Designing a minibinder for a Balneolaceae Aha1-like domain

How does a small helical protein hold on to a surface that is both greasy and polar? The target, the Activator of Hsp90 ATPase homologue 1/2-like C-terminal domain-containing protein from Balneolaceae, offers a site where aromatic rings and aliphatic side chains lie among polar and charged groups. A binder has to cover the former without leaving the latter buried and unpaired.

Target sequence: MKAKSFDIFHFLVIKKDKKEVFDAITKPEHLNNWWPLKSSGEPKVGSEYNFYFGEEYDWYAEVIESVTNTSFHVRMTKSDKDWNPTSFGFELNDAEDGTEVTFQHTGWPSCNTHFKTASYCWAILLKNLKEYVEHDTIVPFEARS

The starting binder, 71 residues long, meets this site with its first and third helices: SMKSMIRFYMAVFLFPFFARNGENLSPEVRELFEKLMEAMDNADEDDEEDEEELERLWDELLDALMRELSQ

Predicted structure:
């Protein structure tokens, strides 16, 4: 067993309560507005999520932690490249005017180009999550607004 | 390879965003996206110069997106 793995961490504040943030990161109807093209799943330990990005990237993960409005973590069971066997998830804490979100993506086998690229892409994606939750339950991209 | 890595992260992280926002992306992001796609179509994975060019375009696109989302 390798003694070392690498982890990605991000921190952000979303100016909505924990329920709104938790719903956005766990419910497929919300996930589909800030991340995958389509998704399915329920935030119950042992349950399976699907994250669909197209025929070539049709991913699955198992819920390994779920505490309503507080934490949600999954382990990748079918994905690509270095993402197997990683886990990612969210810890939510109250802030004065919203929710403190700690994001982690753990268990990377090496600090390589995939790790570095994923870290950057997560930062971009998490800003999209923040905009989605704070400003519109339907992503108000200029295509329709 | 940079080509395969970009294809992967574009599909998982960026393409859903572009699909939802394509017509409303800034000119800078749209231009970088188009340049990257053209370079991807023409790149030889065994050519070091092509790999370096893909890396430069990828980094530029990610930087431009981060700036746009930070507005």
């Amino acid at each position: 067993m390798k003694a070392k793995s690498f982890d990605i961490f991000h921190f952000l504040v979303i100016k909505k309560d924990k329920k709104e943030v938790f719903d956005a990161i766990t419910k497929p109807e919300h996930l589909n507005n800030w991340w995958p093209l389509k998704s399915s799943g329920e935030p119950k330990v042992g349950s399976e999520y699907n994250f669909y990005f197209g025929e070539e990237y049709d991913w699955y993960a198992e819920v390994i932690e779920s505490v309503t409005n507080t934490s949600f973590h999954v382990r990748m069971t079918k994905s690509d490249k270095d993402w197997n066997p990683t886990s990612f998830g969210f810890e939510l804490n109250d802030a004065e005017d919203g929710t403190e979100v700690t994001f982690q993506h753990t268990g990377w086998p090496s600090c390589n180009t995939h790790f570095k690229t994923a870290s950057y892409c997560w930062a971009i994606l998490l800003k999209n999550l923040k905009e989605y939750v704070e400003h519109d339950t339907i992503v108000p991209f200029e295509a329709r607004s | 390879s940079m080509k395969s890595m970009i294809r992967f992260y574009m599909a998982v992280f960026l393409f859903p965003f572009f699909a939802r926002n394509g017509e409303n992306l800034s000119p800078e992001v749209r231009e970088l996206f188009e340049k990257l796609m053209e370079a991807m179509d023409n790149a030889d994975e065994d050519d070091e110069e092509d790999e370096e060019e893909l890396e430069r375009l990828w980094d530029e696109l990610l930087d431009a997106l981060m700036r746009e989302l930070s507005q």

All structures and binding effects here are computed rather than measured, and they may be mistaken. Edits are always to the binder, while residues in three-letter form belong to the target unless marked as the binder's.

1. What happens when arginine 20, in the first helix, is changed to leucine? The design comes out about level in the prediction, and the edit is not kept. Arginine hydrogen-bonds to the backbone of Asn32, Trp35 and Pro36. Leucine cannot, and lies against Thr137 and Val139 as the binder shifts. New contacts, including those of the binder's Leu14 with Cys121 and Ile124, may offset the loss.

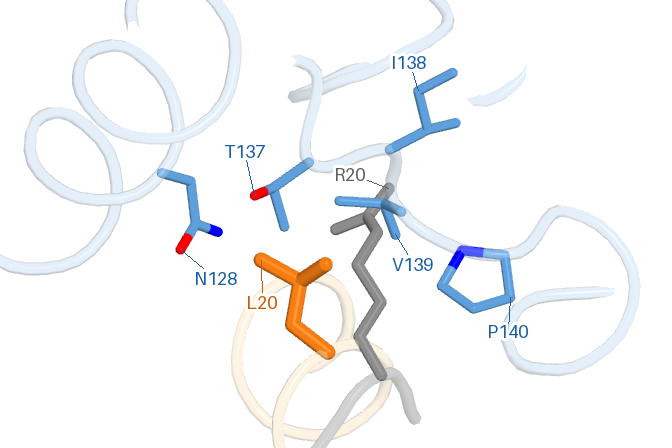
Arginine 20 to leucine near the target's Thr137 and Val139, with the old binder laid onto the new pose, the old side chain gray, the new one orange and target residues blue. These views use one predicted model apiece and draw its polar contacts as dashes; the text follows the consensus of the predictions, so the two can differ.

2. How does phenylalanine 17 to tryptophan, also in the first helix, fare? It comes out behind in the prediction. Phenylalanine rests against Asn128, whereas the larger ring only grazes it, and the third helix loses contacts with Cys121 and Lys127. The extra bulk seems to disturb the fit without adding useful packing.

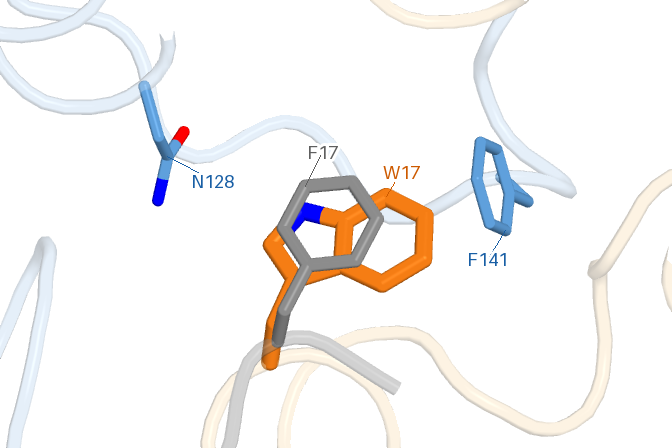
Phenylalanine 17 to tryptophan, with the target's Asn128 and Phe141.

3. What about methionine 5 to leucine together with tyrosine 9 to phenylalanine? The prediction puts this first-helix pair behind. Leucine keeps Thr113 and Thr117 but loses His114. Phenylalanine preserves most of tyrosine's packing, but without a hydroxyl it gives up the hydrogen bonds to Trp83 and His114. Those bonds are a plausible cause, though the edits are not tested separately.

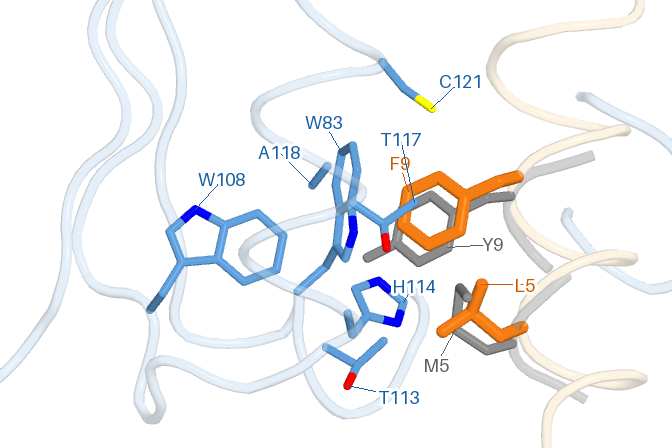
Tyrosine 9 to phenylalanine and methionine 5 to leucine, with the target's Trp83, Thr113, His114 and Thr117.

4. Does one extra carbon matter, as in valine 12 to isoleucine? This edit comes out ahead in the prediction and joins the best design so far. Both residues pack from the first helix against Phe53, Tyr57 and Trp59, and both hydrogen-bond through their backbone to Trp35. The unchanged partners do not explain the gain, though isoleucine may fill this aromatic pocket more snugly.

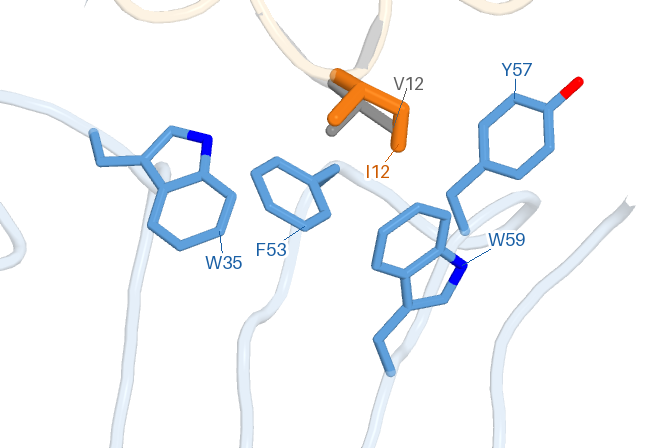
Valine 12 to isoleucine among the target's Trp35, Phe53, Tyr57 and Trp59.

5. What follows from phenylalanine 8 to methionine, with leucine 69 to isoleucine at the end of the third helix? The pair comes out ahead in the prediction, and both are carried forward. Flexible methionine keeps Tyr57, Trp59 and Asp80, releases Lys81, Trp83 and His114, and gains a backbone hydrogen bond to Tyr57. Isoleucine adds Ala123 and Ile124 to leucine's contact with Lys127. The binder also resettles, bringing its Phe17 onto Ile124, so the gain may belong to the whole new arrangement.

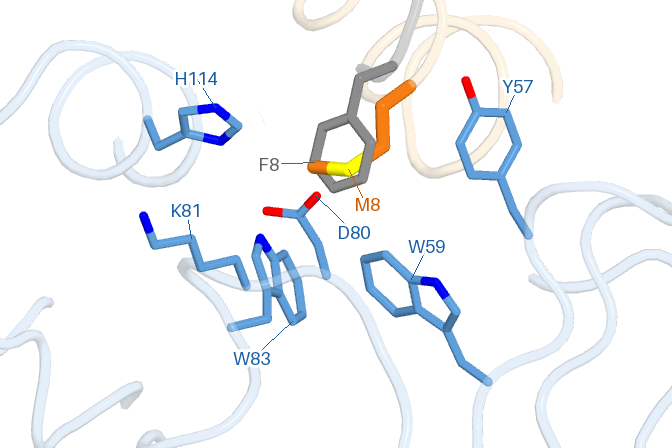
Phenylalanine 8 to methionine, with the target's Tyr57, Trp59, Asp80 and Trp83.

6. How does the first helix take alanine 11 to phenylalanine and leucine 14 to alanine? In the prediction, it comes out behind the best design so far. The added ring touches only Tyr57, as alanine already does, while the shortened residue 14 lets go of Ile124. Backbone hydrogen bonds to Tyr57 and Asn128 also disappear, and new bonds elsewhere apparently fail to compensate.

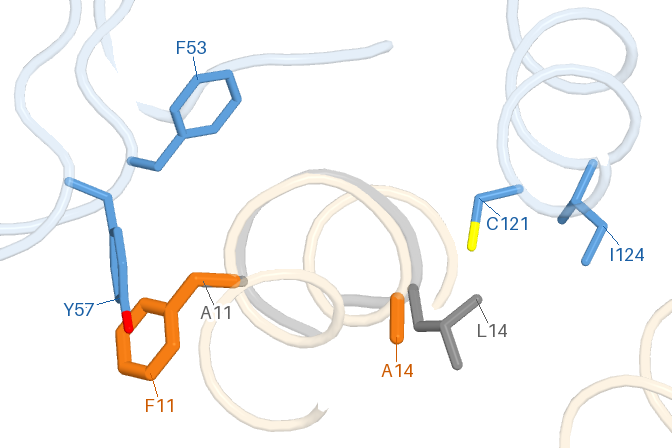
Alanine 11 to phenylalanine and leucine 14 to alanine, with the target's Tyr57 and Ile124.

7. And tyrosine 9 to leucine, with methionine 66 to tyrosine in the third helix? This round comes out behind in the prediction. Leucine touches His114 and Thr117 but loses Ala118, Cys121 and all of tyrosine's hydrogen bonds. The new tyrosine 66 stays on Tyr120 and trades Ala123 for Ile124 and Lys127. Lost polar partners at position 9 are again suspect, but the binder also shifts, which clouds the cause.

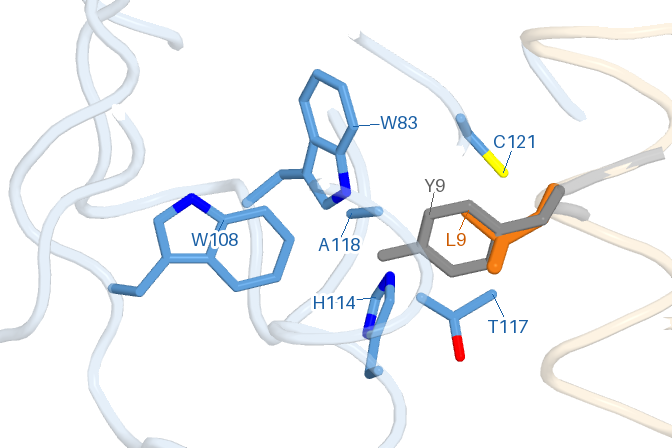
Tyrosine 9 to leucine, with the target's Trp83, His114, Thr117 and Cys121.

8. What does arginine 20 to lysine do on its own? The prediction places it behind. By now arginine forms a salt bridge with Asp136, hydrogen-bonds to the Asn33 backbone and lies against Trp34, Asn128 and Tyr132. Lysine retains only the salt bridge and the Asn128 contact, so a positive charge alone does not seem to replace arginine's broad, flat tip.

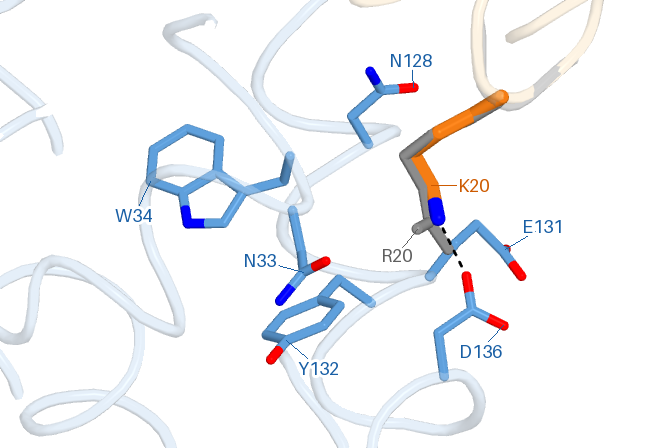
Arginine 20 to lysine, with the target's Asn33, Asn128, Tyr132 and Asp136.

9. How do aspartate 59 to phenylalanine and methionine 66 to isoleucine play out on the third helix? Together they come out ahead in the prediction and enter the best design so far. Aspartate has no lasting target contact, whereas phenylalanine spreads over Thr113, Lys116, Thr117 and Tyr120. Isoleucine keeps Tyr120 and exchanges Ala123 for Ile124. Covering more of this target helix with nonpolar atoms probably helps, though each edit's share is unknown.

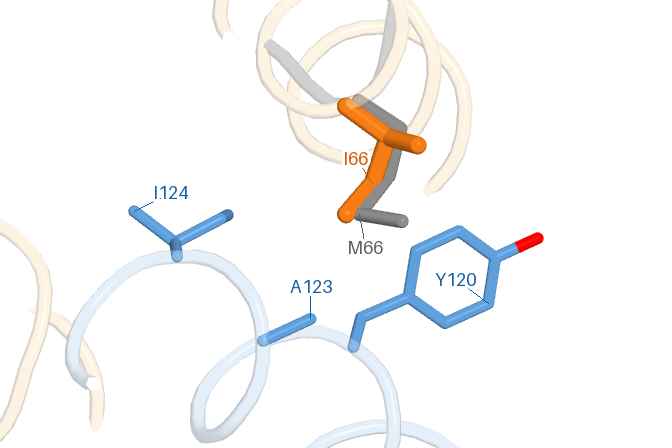
Methionine 66 to isoleucine, with the target's Tyr120, Ala123 and Ile124.

10. What if arginine 20 to lysine is paired with phenylalanine 59 to asparagine? The result comes out behind in the prediction. Lysine lies along Asn128, Glu131 and Tyr132 without arginine's salt bridge or hydrogen bond, and small, polar asparagine loses the whole patch that phenylalanine covers. Since lysine alone is unfavorable in round 8, this does not isolate the ring's value.

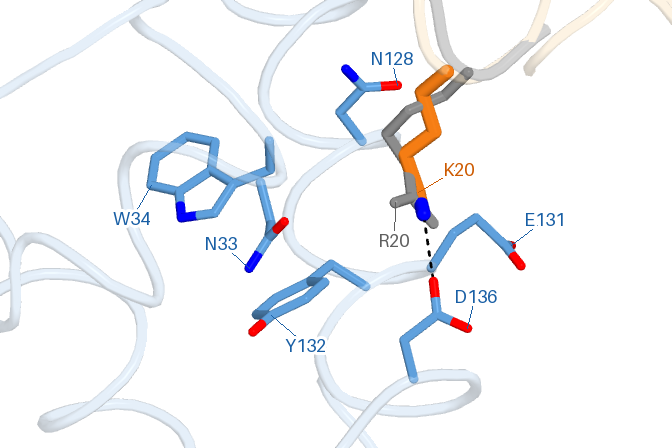
Arginine 20 to lysine, with the target's Asn128, Glu131, Tyr132 and Asp136.

11. Where do methionine 5 to leucine and arginine 20 to methionine leave the design? It stays about level in the prediction, and neither edit is kept. Leucine holds Thr113, His114 and Thr117, which hints that tyrosine 9 was the costlier loss in round 3. Methionine 20 replaces arginine's polar bonds with packing on Trp34, Asn128 and Thr137, so the salt bridge looks dispensable.

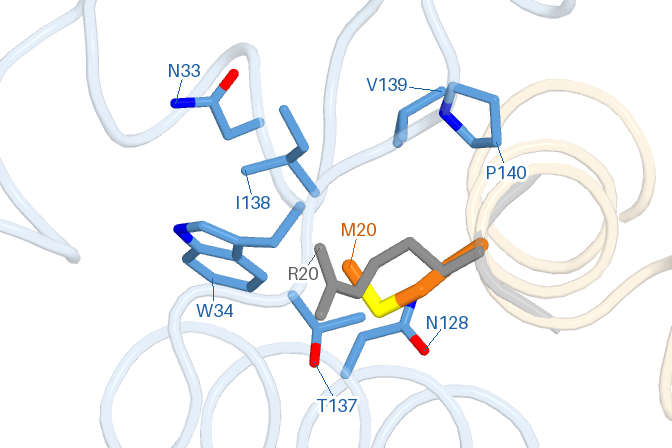
Arginine 20 to methionine, with the target's Trp34, Asn128 and Thr137.

12. What comes of isoleucine 12 to leucine and phenylalanine 13 to tryptophan, in the middle of the first helix? They come out far behind in the prediction. Each keeps its old partners and adds one, Trp83 for leucine and Ala118 for tryptophan. Meanwhile the binder's Tyr9 loses Ala118 and its hydrogen bond to the His114 backbone. Crowding is a reasonable inference, since touching more residues need not mean fitting better.

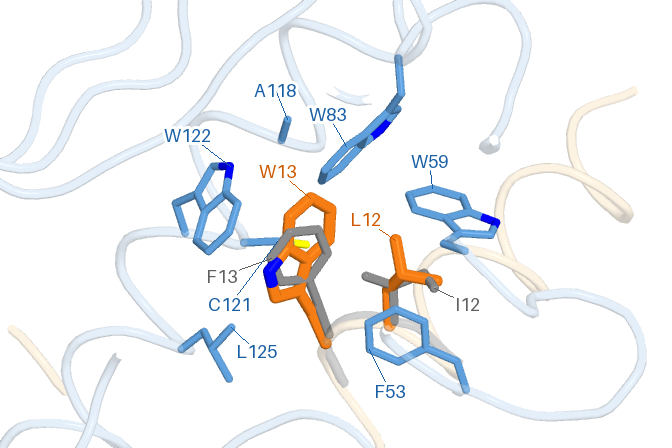
Phenylalanine 13 to tryptophan and isoleucine 12 to leucine, with the target's Phe53, Trp83, Ala118 and Trp122.

13. How about alanine 11 to arginine alongside arginine 20 to methionine? The prediction shows little change, so the best design so far stands. Arginine 11 keeps Tyr57, lies against Phe53 and hydrogen-bonds to its backbone. Methionine 20 touches Trp34 and Asn128 but forms no polar bonds. The changes may cancel, or both may matter little.

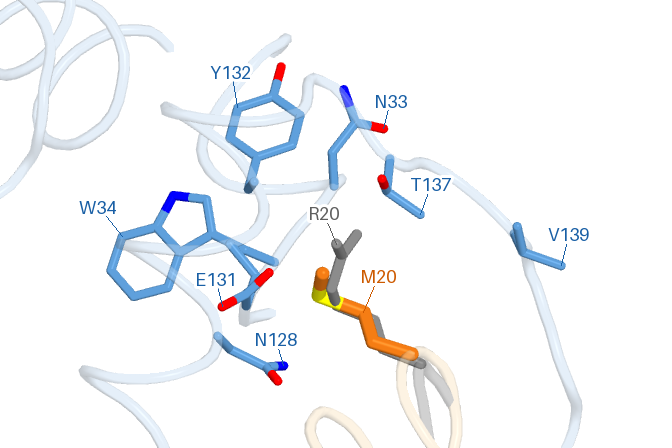
Arginine 20 to methionine, with the target's Asn33, Trp34 and Asn128.

14. Does arginine 20 to methionine behave differently beside aspartate 63 to glutamate? This pair is also about even in the prediction and is set aside. Methionine keeps Asn128 and Tyr132, again without the salt bridge. On the third helix, the longer glutamate settles against Tyr120, which aspartate only brushes, but the binder's Met5 and Phe59 slip off Thr117.

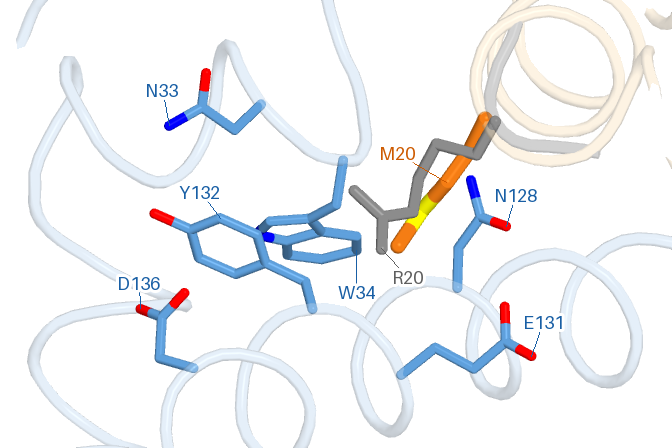
Arginine 20 to methionine, with the target's Asn128, Tyr132 and Asp136.

15. What is the effect of phenylalanine 13 to valine with tryptophan 58 to histidine? The design comes out far behind in the prediction. Valine still reaches Cys121 and Leu125 but falls short of Trp83 and Trp122. On the third helix, histidine loses tryptophan's hydrogen bond to Thr117 and scarcely meets it. Shrinking both side chains probably leaves gaps, though either could dominate the loss.

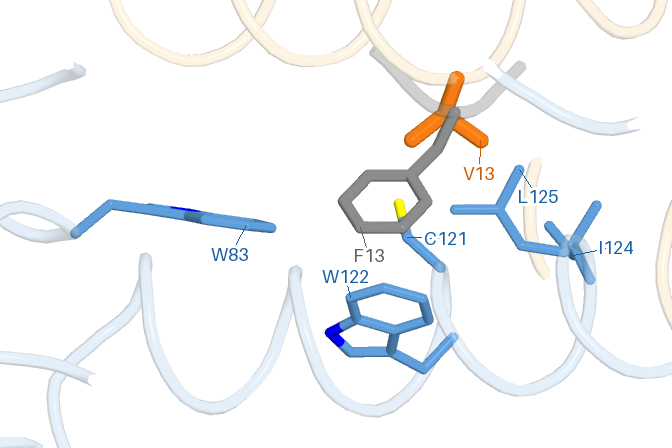
Phenylalanine 13 to valine, with the target's Trp83, Cys121, Trp122 and Leu125.

16. What happens with phenylalanine 17 to tryptophan plus phenylalanine 33 to lysine, in the second helix? The prediction has them behind. Either ring at 17 rests on Ile124, but the neighboring binder residue Pro16 loses Trp35 and its backbone hydrogen bond to Asn128. Position 33 makes no steady target contact in either form, so any effect there is presumably indirect. As in round 2, tryptophan may be too bulky.

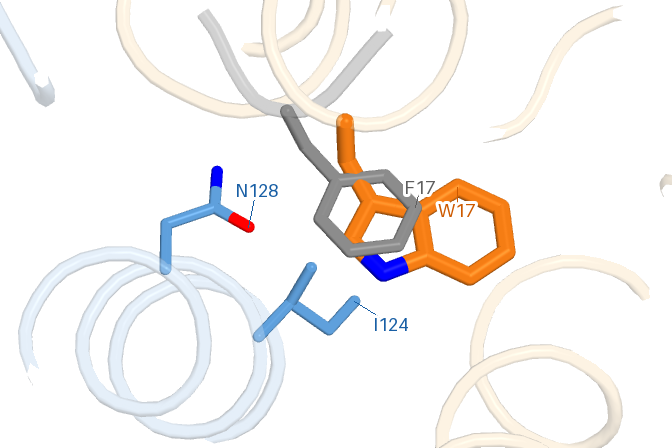
Phenylalanine 17 to tryptophan, with the target's Ile124 and Asn128.

17. How do methionine 2 to isoleucine and tyrosine 9 to asparagine compare? They come out roughly level in the prediction and are not adopted. Isoleucine nearly loses methionine's contact with Thr113. Asparagine gives up most of tyrosine's packing but still touches Thr117 and hydrogen-bonds to His114. Phenylalanine and leucine cannot make that bond, which suggests it matters more than the ring, although position 9 is never edited alone.

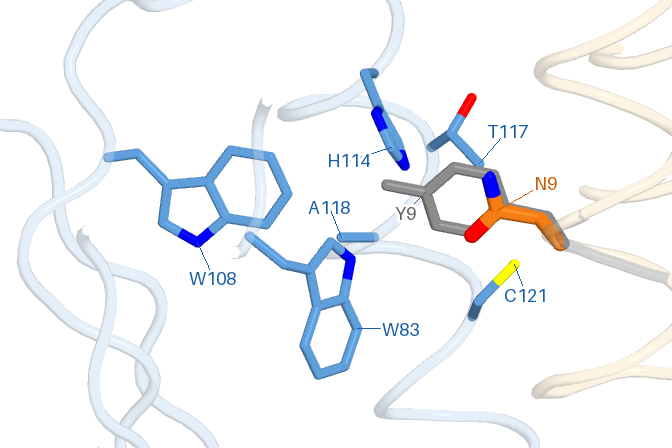
Tyrosine 9 to asparagine, with the target's Trp83, His114 and Thr117.

The best design overall is the one from round 9, which comes out far ahead of the start in the prediction and has a confidently modelled interface. It carries phenylalanine 8 to methionine, valine 12 to isoleucine, aspartate 59 to phenylalanine, methionine 66 to isoleucine and leucine 69 to isoleucine.

Final sequence: SMKSMIRMYMAIFLFPFFARNGENLSPEVRELFEKLMEAMDNADEDDEEDEEELERLWFELLDALIREISQ

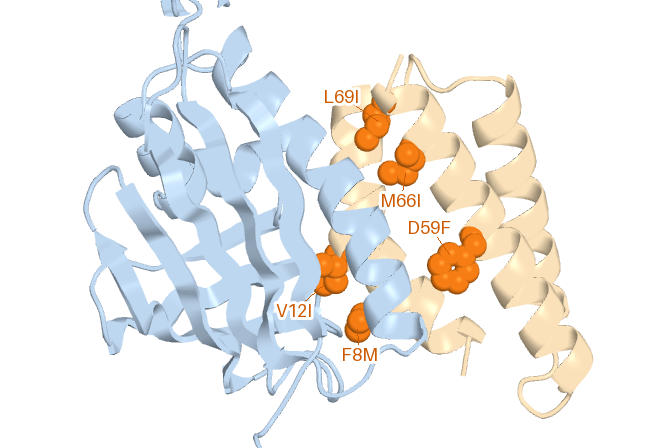
The whole final complex, with the target pale blue, the binder pale orange and side chains that differ from the start as orange spheres.

So what does this target want from a binder? The predictions favor a closely fitted nonpolar center on the first helix: isoleucine 12 against Phe53, Tyr57 and Trp59, and phenylalanine 13 against Trp83, Cys121, Trp122 and Leu125. Around it they favor methionine 8 by Tyr57, phenylalanine 17 on Ile124, and a residue at 9 that can hydrogen-bond to His114. Position 20 accepts arginine or a nonpolar chain such as leucine or methionine.

On the third helix, the predictions favor tryptophan 58, phenylalanine 59 and isoleucines 66 and 69, covering the target helix from Thr113 to Lys127, though these are only tested in paired edits. They argue against tryptophan at 17 and lysine at 20 and, with less certainty about the individual edits, against a larger or smaller side chain at 13 or a purely nonpolar one at 9.